Client: How does a small helical binder grip a site where an oily patch is ringed by positive charge? My target is a winged helix-turn-helix transcriptional regulator from a Chloroflexota bacterium.

Target sequence: MLSRTRRRRHIHSLIELQDYFRTLSDAARLDILELLAISSQDLTISDMARRLNMSQPLCSWHLRRLVKLGIVRMRRVGREARCSLNRARLQEFEQRFSNLLALH

Starting minibinder: NPYEELIAILRRMFEEVEEVYRRGEDVKEVFYEFIVEMAEFYDDILDHDPELRDLVDDFLDFLEWGDEISLDRLRREGEDYLDRIERLARERQ

In silico complex, binder last:
Amino acid sequence: MLSRTRRRRHIHSLIELQDYFRTLSDAARLDILELLAISSQDLTISDMARRLNMSQPLCSWHLRRLVKLGIVRMRRVGREARCSLNRARLQEFEQRFSNLLALH
Amino acid sequence: NPYEELIAILRRMFEEVEEVYRRGEDVKEVFYEFIVEMAEFYDDILDHDPELRDLVDDFLDFLEWGDEISLDRLRREGEDYLDRIERLARERQ
């Protein structure tokens, strides 16, 4: 007989993993993540929008989705917001997926 | 009244997303066009009201993926979001 607490934690973990993959199933958000990954420094929303040929409001929308998931950090410096990857959070999601499929 | 204008654009966005879905067209293209229009409301209202912004952002996330659920569910849940946003906006006035 499975523990009710273990079953509840498992369902919650699947919901979070589903949200992670749903959020990443957008090409513009993947482009943002790739740009942040190869950059040697954090980037402003203006920089990313320009490099991706994207309006600033749309770029900001995508970034807010990524920040809500915790895989992008946004830090205000003066009038600007600067963004970077949260690599530890990304590694947590990758580990969860590996664990789900017993790929240890 | 900027709150009334916010509610009006959100309702327009919902109606257009629903219509585009019903026609089998690309929901995300119309959604992103409205996201660009929403920019002034972030500057004027939403960036200064985290509770309202969080609810509006939840609604927008729901609409972005609105063609991943049934049309009946899109209609019911979308109207529920709009009712909740309108009630919260009234508290600000």

Consultant: It has to bury the patch while accommodating the charges. The target's Pro57, Leu58 and Trp61 lie on one helix, with Arg22, Arg29, Arg64, Arg65 and Lys68 around them and an acidic Asp26 in a nearby loop. Your binder meets them with its second and third helices. All the structures and binding effects I describe are computed, not measured.

Client: Each step is compared with the baseline, the best design so far. What does L60V do?

Consultant: The modelled interaction gets weaker. The binder's Leu60, on helix 3, rests against the target's Trp61. Valine still touches that ring, but is shorter and probably covers it less well. The target's Arg65 also trades its salt bridge with binder Asp57 for one with binder Glu64.

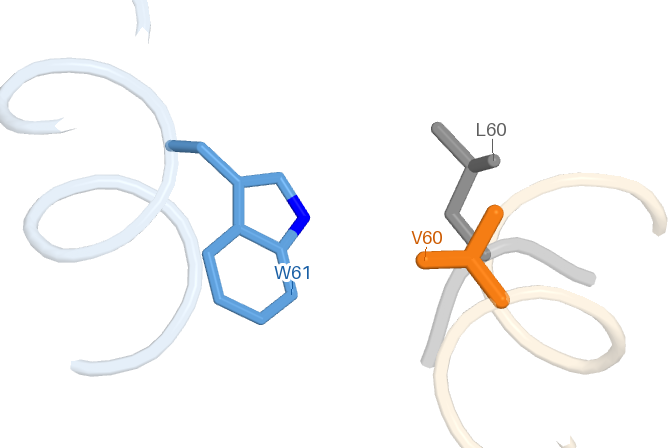
L60V beside the target's Trp61, with the old side chain gray, the new one orange and target residues blue. The close-ups each come from a single predicted structure, whose polar contacts are dashed; the description keeps to bonds found in a majority of the models.

Client: What about D57T with E64D, both on helix 3?

Consultant: Together they make the modelled interaction much weaker. The binder's Asp57 pairs with the target's Arg64 and Arg65, whereas threonine holds no steady contact. Binder Glu64 reaches the target's Arg29 and Trp61; the shorter aspartate gives up both and pairs with Arg65. Either substitution could contribute.

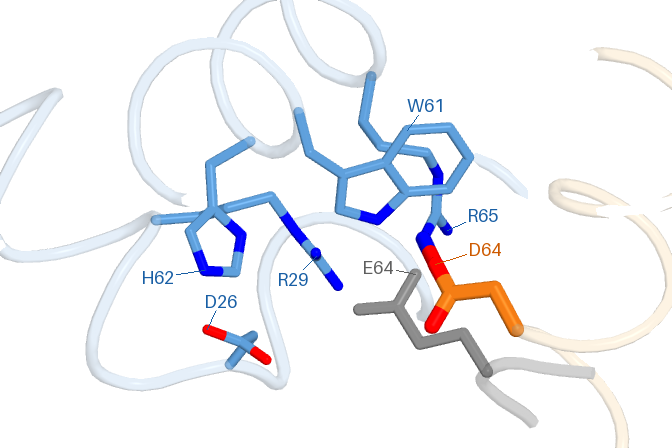
E64D with the target's Asp26, Arg29, Trp61 and Arg65.

Client: And F31H with L60Q?

Consultant: The modelled interaction weakens sharply, and the binder has no reliable placement. Its Phe31, on helix 2, and Leu60 both lie against the target's Trp61. Making both polar plausibly spoils that oily contact, though I cannot describe new contacts with confidence.

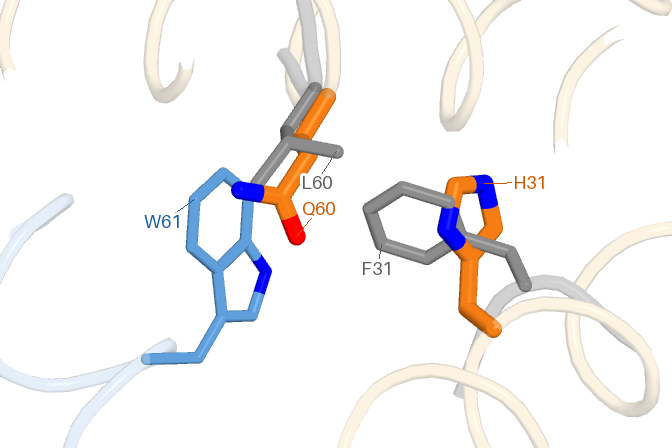
F31H and L60Q, overlaid on the earlier pose, near the target's Trp61.

Client: Suppose position 60 grows, with L60Y?

Consultant: That gives a weaker modelled interaction. Tyrosine still meets the target's Trp61, but binder Ile35 loses its packing on target Leu58, and binder Tyr42 on target Arg64. Binder Arg53 also approaches that arginine, a like charge. With both valine and tyrosine falling short, leucine's size and shape seem to suit this spot.

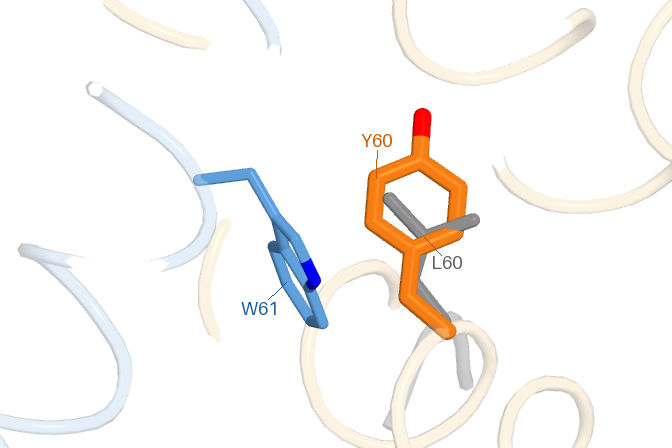
L60Y against the target's Trp61.

Client: How do Y32A and E64K fare together?

Consultant: The modelled interaction is about unchanged. The binder's Tyr32, on helix 2, hydrogen-bonds to the target's Asp26 and packs against Leu58 and His62; alanine only grazes Leu58. Binder Glu64 is attracted by the target's Arg29 but sits close to Asp26. Lysine reverses this, pairing with Asp26 while sitting near Arg29, and still touches Trp61. Gains and losses may cancel, and the baseline stays.

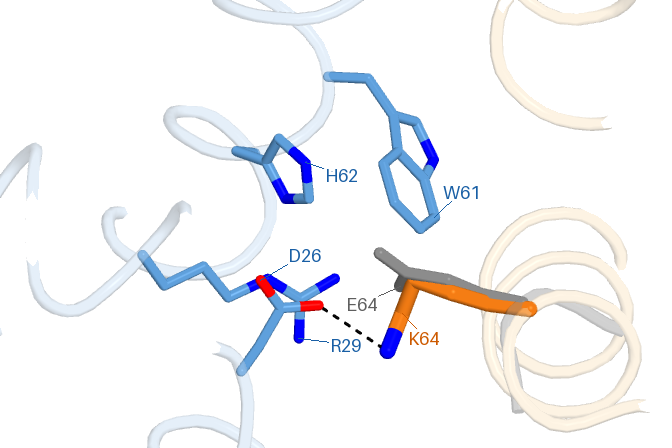
E64K, with the old binder overlaid on the new pose, among the target's Asp26, Arg29 and Trp61.

Client: What happens with Y32F alone?

Consultant: It leaves the modelled interaction essentially level. Phenylalanine keeps the packing on the target's Leu58 and His62 but has no hydroxyl to offer Asp26, and binder Lys28 comes near target Arg29. That hydrogen bond appears to be worth little.

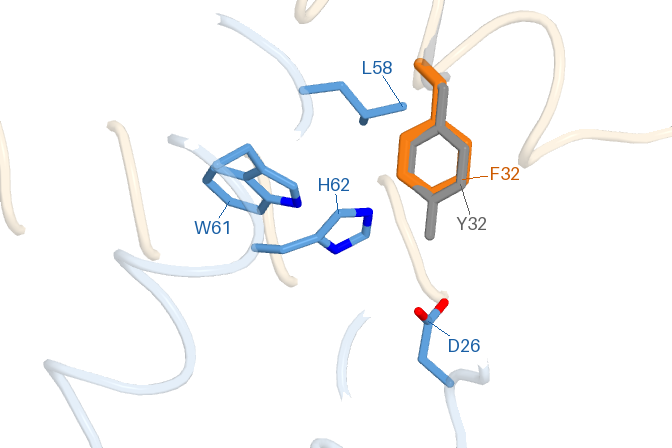
Y32F beside the target's Asp26, Leu58 and His62.

Client: And F31P with D61G?

Consultant: The modelled interaction becomes far weaker, with no trustworthy pose. The binder loses the Phe31 ring that lies on the target's Trp61, along with its Asp61 on helix 3, which only brushes target Trp61 and Arg65. Proline and glycine both tend to destabilize helices, so the binder's own structure may suffer too.

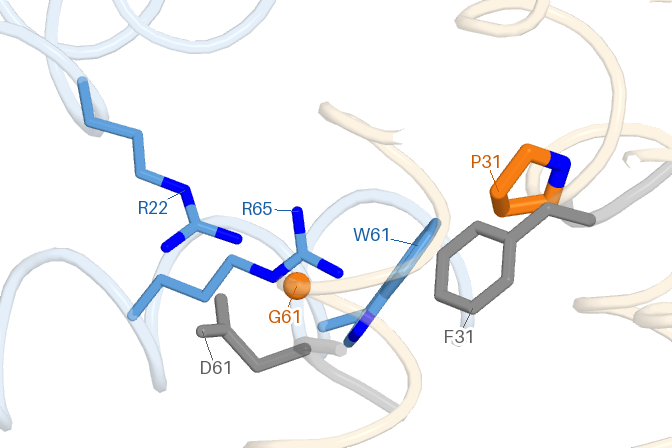
D61G and F31P with the target's Arg22, Trp61 and Arg65.

Client: What does D57Q do?

Consultant: It weakens the modelled interaction. The binder's Asp57 forms salt bridges with the target's Arg64 and Arg65, while neutral glutamine scarcely reaches Arg64. Binder Asp61 now leans on target Arg65, but binder Ile35 slips off target Leu58. I infer that the negative charge matters here.

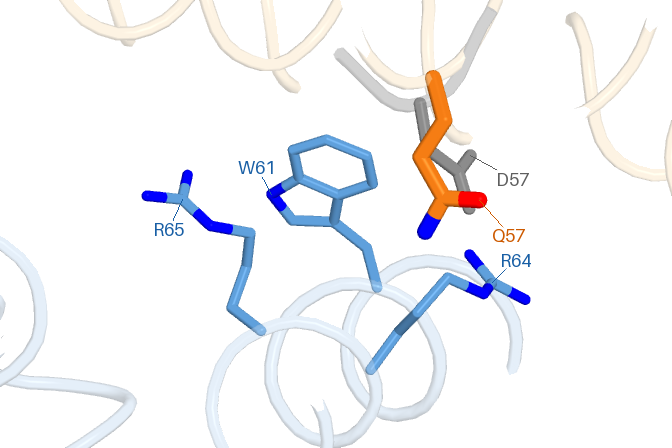
D57Q near the target's Arg64 and Arg65.

Client: How about D58S with E64A?

Consultant: Here the modelled interaction is weaker. The binder's Asp58, on helix 3, pairs with the target's Lys68, and binder Glu64 engages target Arg29 and Trp61. Neither small replacement keeps a lasting contact. Two salt bridges go at once, so I cannot divide the cost.

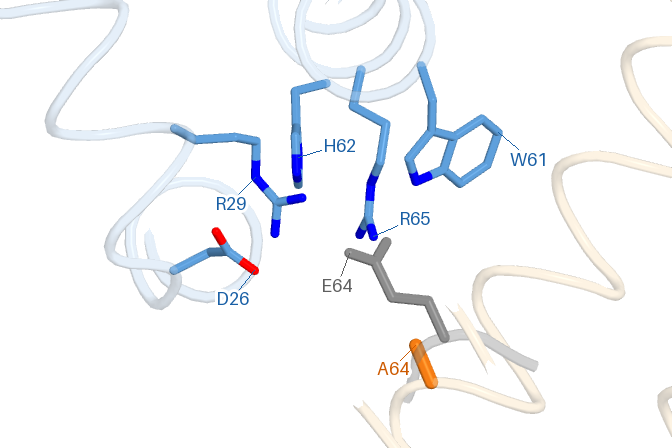
E64A with the target's Asp26, Arg29 and Trp61.

Client: And E64D by itself?

Consultant: A weaker modelled interaction results. The charge is the same, but the side chain is one carbon shorter and no longer reaches the target's Arg29 or Trp61. It pairs with target Arg65, which loses binder Asp57. Reach seems to count, and the larger drop in the earlier pair suggests that D57T added a cost of its own.

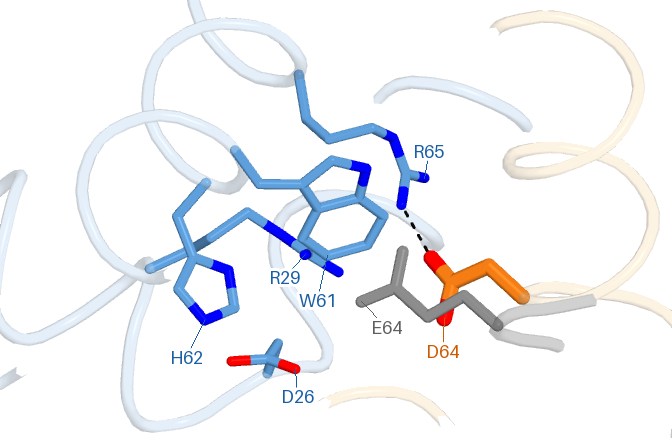
E64D among the target's Arg29, Trp61 and Arg65.

Client: What about D58Y with E64W?

Consultant: The modelled interaction is greatly weakened, and the pose is uncertain. The binder gives up the acids that pair with the target's Lys68 and Arg29 in exchange for two bulky rings. Lost charge or crowding could be responsible, and this step cannot judge either ring separately.

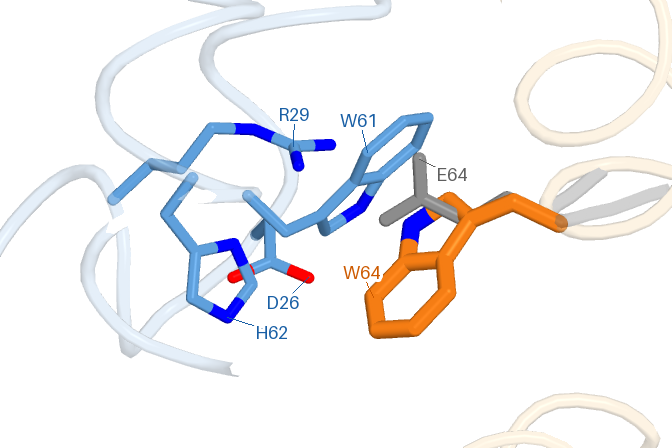
E64W, overlaid on the earlier pose, near the target's Asp26, Arg29 and Trp61.

Client: What does F31Y do?

Consultant: The modelled interaction comes out weaker. Tyrosine sits against the target's Trp61 as phenylalanine does, but binder Ile35 loses contact with target Leu58. The added hydroxyl may be awkward to fit at this nonpolar contact.

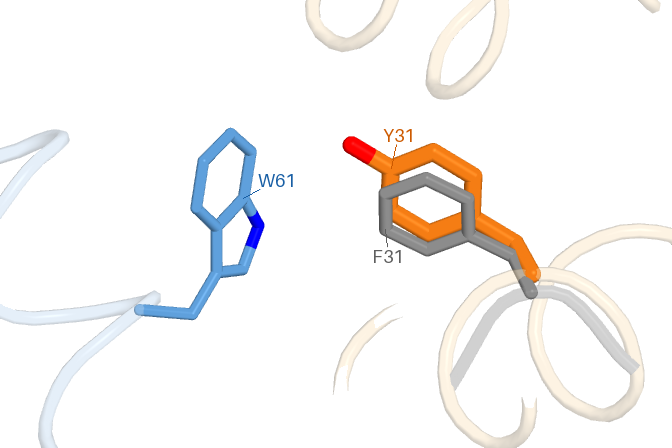
F31Y against the target's Trp61.

Client: And Y32E?

Consultant: The modelled interaction gets stronger, so this becomes the baseline. Glutamate keeps contact with the target's Leu58 but drops tyrosine's contacts with Asp26 and His62. Binder Asp57 now packs on target Trp61 while losing its salt bridge to Arg65, and binder Asp61 settles against that arginine. These contacts do not clearly explain the gain. Since phenylalanine made no difference, extra negative charge facing a basic site may be what helps.

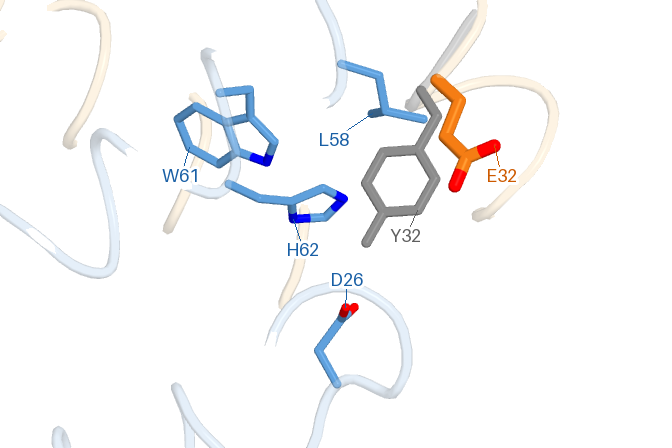
Y32E beside the target's Asp26, Leu58 and His62.

Client: With Glu32 carried forward, what do Y42M and W65F do?

Consultant: They make the modelled interaction weaker. The binder's Tyr42, on helix 2, packs against the target's Arg64 and hydrogen-bonds to it; methionine does neither steadily. On helix 3, phenylalanine keeps binder Trp65's contact with target Arg22. Elsewhere, binder Lys28 gains a salt bridge to target Asp26, and binder Asp57 comes off target Trp61. Losing the tyrosine is a plausible cause, but it is not isolated.

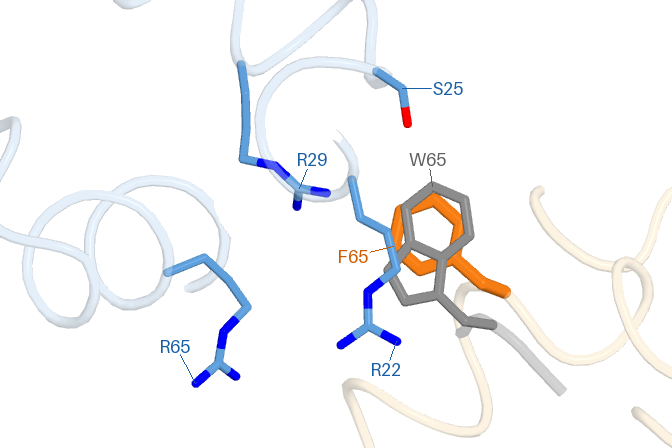
W65F with the target's Arg22, Ser25 and Arg29.

Client: How about D57K with E64D?

Consultant: The modelled interaction is much weaker, and no dependable pose emerges. Lysine puts a positive charge where the binder's Asp57 pairs with the target's Arg64, so repulsion is likely. Shortening binder Glu64, the partner of target Arg29, was already costly on the earlier baseline.

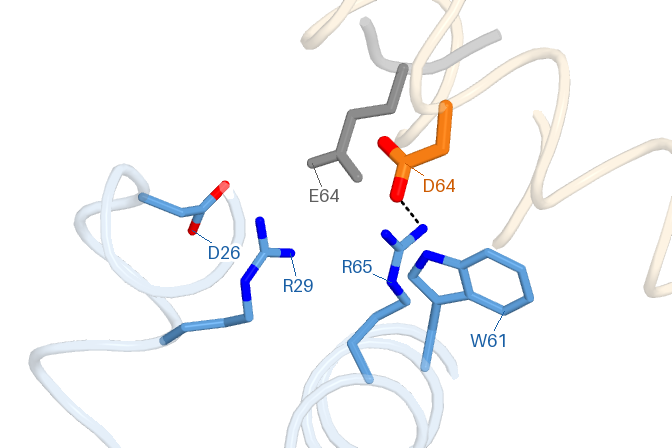
E64D near the target's Asp26, Arg29 and Arg65.

Client: And D61E with E64Y?

Consultant: This pair makes the modelled interaction stronger and joins Glu32 in the baseline. The binder's Asp61 engages only the target's Arg65; the longer glutamate bridges both Arg29 and Arg65 and packs on Trp61. Binder Tyr64 replaces an acid close to target Asp26 with a hydrogen bond to it, and lies against Asp26, Trp61 and His62. Binder Glu32 also gains hydrogen bonds to target Ser55, and binder Phe31 reaches target Leu58, though binder Glu68 loses its salt bridge to target Arg22.

My reading is that binder Glu61 takes over the target's Arg29, freeing position 64 for a ring, but neither substitution is tested alone.

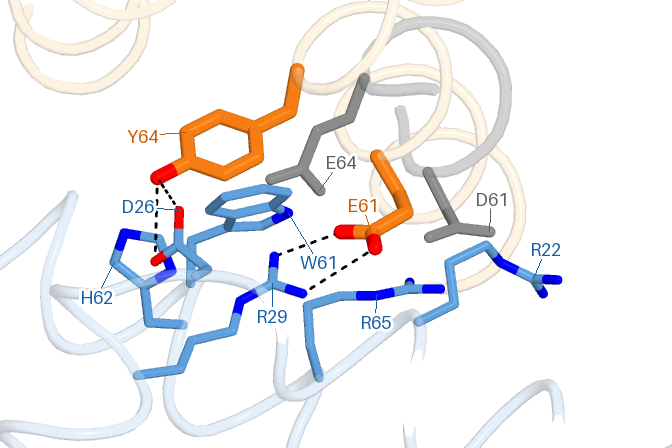
E64Y and D61E among the target's Asp26, Arg29, Trp61, His62 and Arg65.

Client: What does D47Y do on that baseline?

Consultant: The modelled interaction holds about steady, so the substitution is not kept. The binder's Asp47, on helix 2, has no lasting target contact, and tyrosine only skims the target's Arg76. Binder Tyr42 loses its hydrogen bond to target Arg64, while binder Arg53 is no longer close to that like charge. Position 47 appears peripheral.

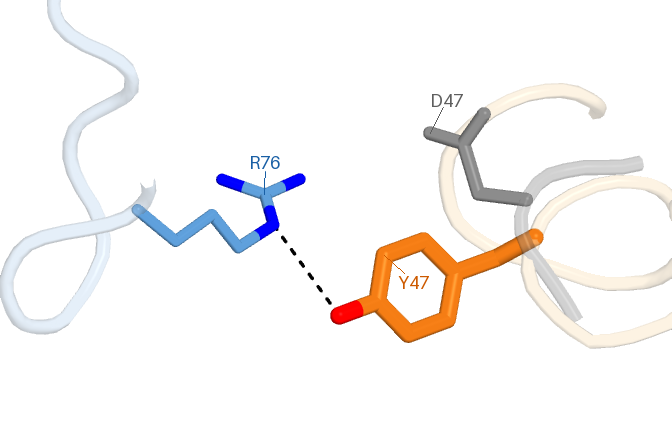
D47Y near the target's Arg76.

Client: Which design comes out best overall?

Consultant: The one carrying Y32E, D61E and E64Y. Its modelled interaction is far stronger than the starting design's, and its interface is predicted with confidence.

Final minibinder: NPYEELIAILRRMFEEVEEVYRRGEDVKEVFEEFIVEMAEFYDDILDHDPELRDLVDDFLEFLYWGDEISLDRLRREGEDYLDRIERLARERQ

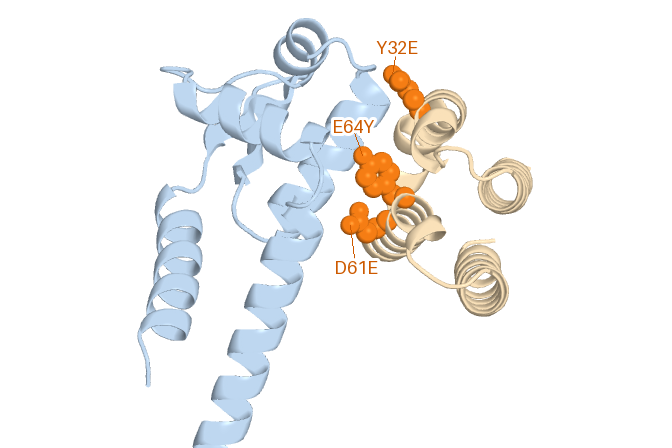
The whole final complex, with the target pale blue, the binder pale orange and the side chains that differ from the start as orange spheres.

Client: So what does this target want from a binder?

Consultant: The predictions favor a closely fitted nonpolar center with acids around it. Binder Phe31 and Leu60 cover the target's Trp61, while binder Ile35 and Ala39, which are never varied, cover the neighboring Pro57 and Leu58 patch. At the rim, binder Asp57 pairs with target Arg64, binder Asp58 with target Arg65 and Lys68, and binder Glu61 with target Arg29 and Arg65. Glutamate is favored at binder position 32, by the target's Ser55. Alongside Glu61, tyrosine at binder position 64 suits the target's Asp26, Trp61 and His62. Binder Tyr42 and Trp65 are worth retaining, though the evidence covers them only as a pair.

The predictions argue against resizing binder Leu60, making Phe31 more polar, removing or reversing the charge of Asp57, and shortening the acid that reaches the target's Arg29. Proline and glycine in the binding helices also look risky.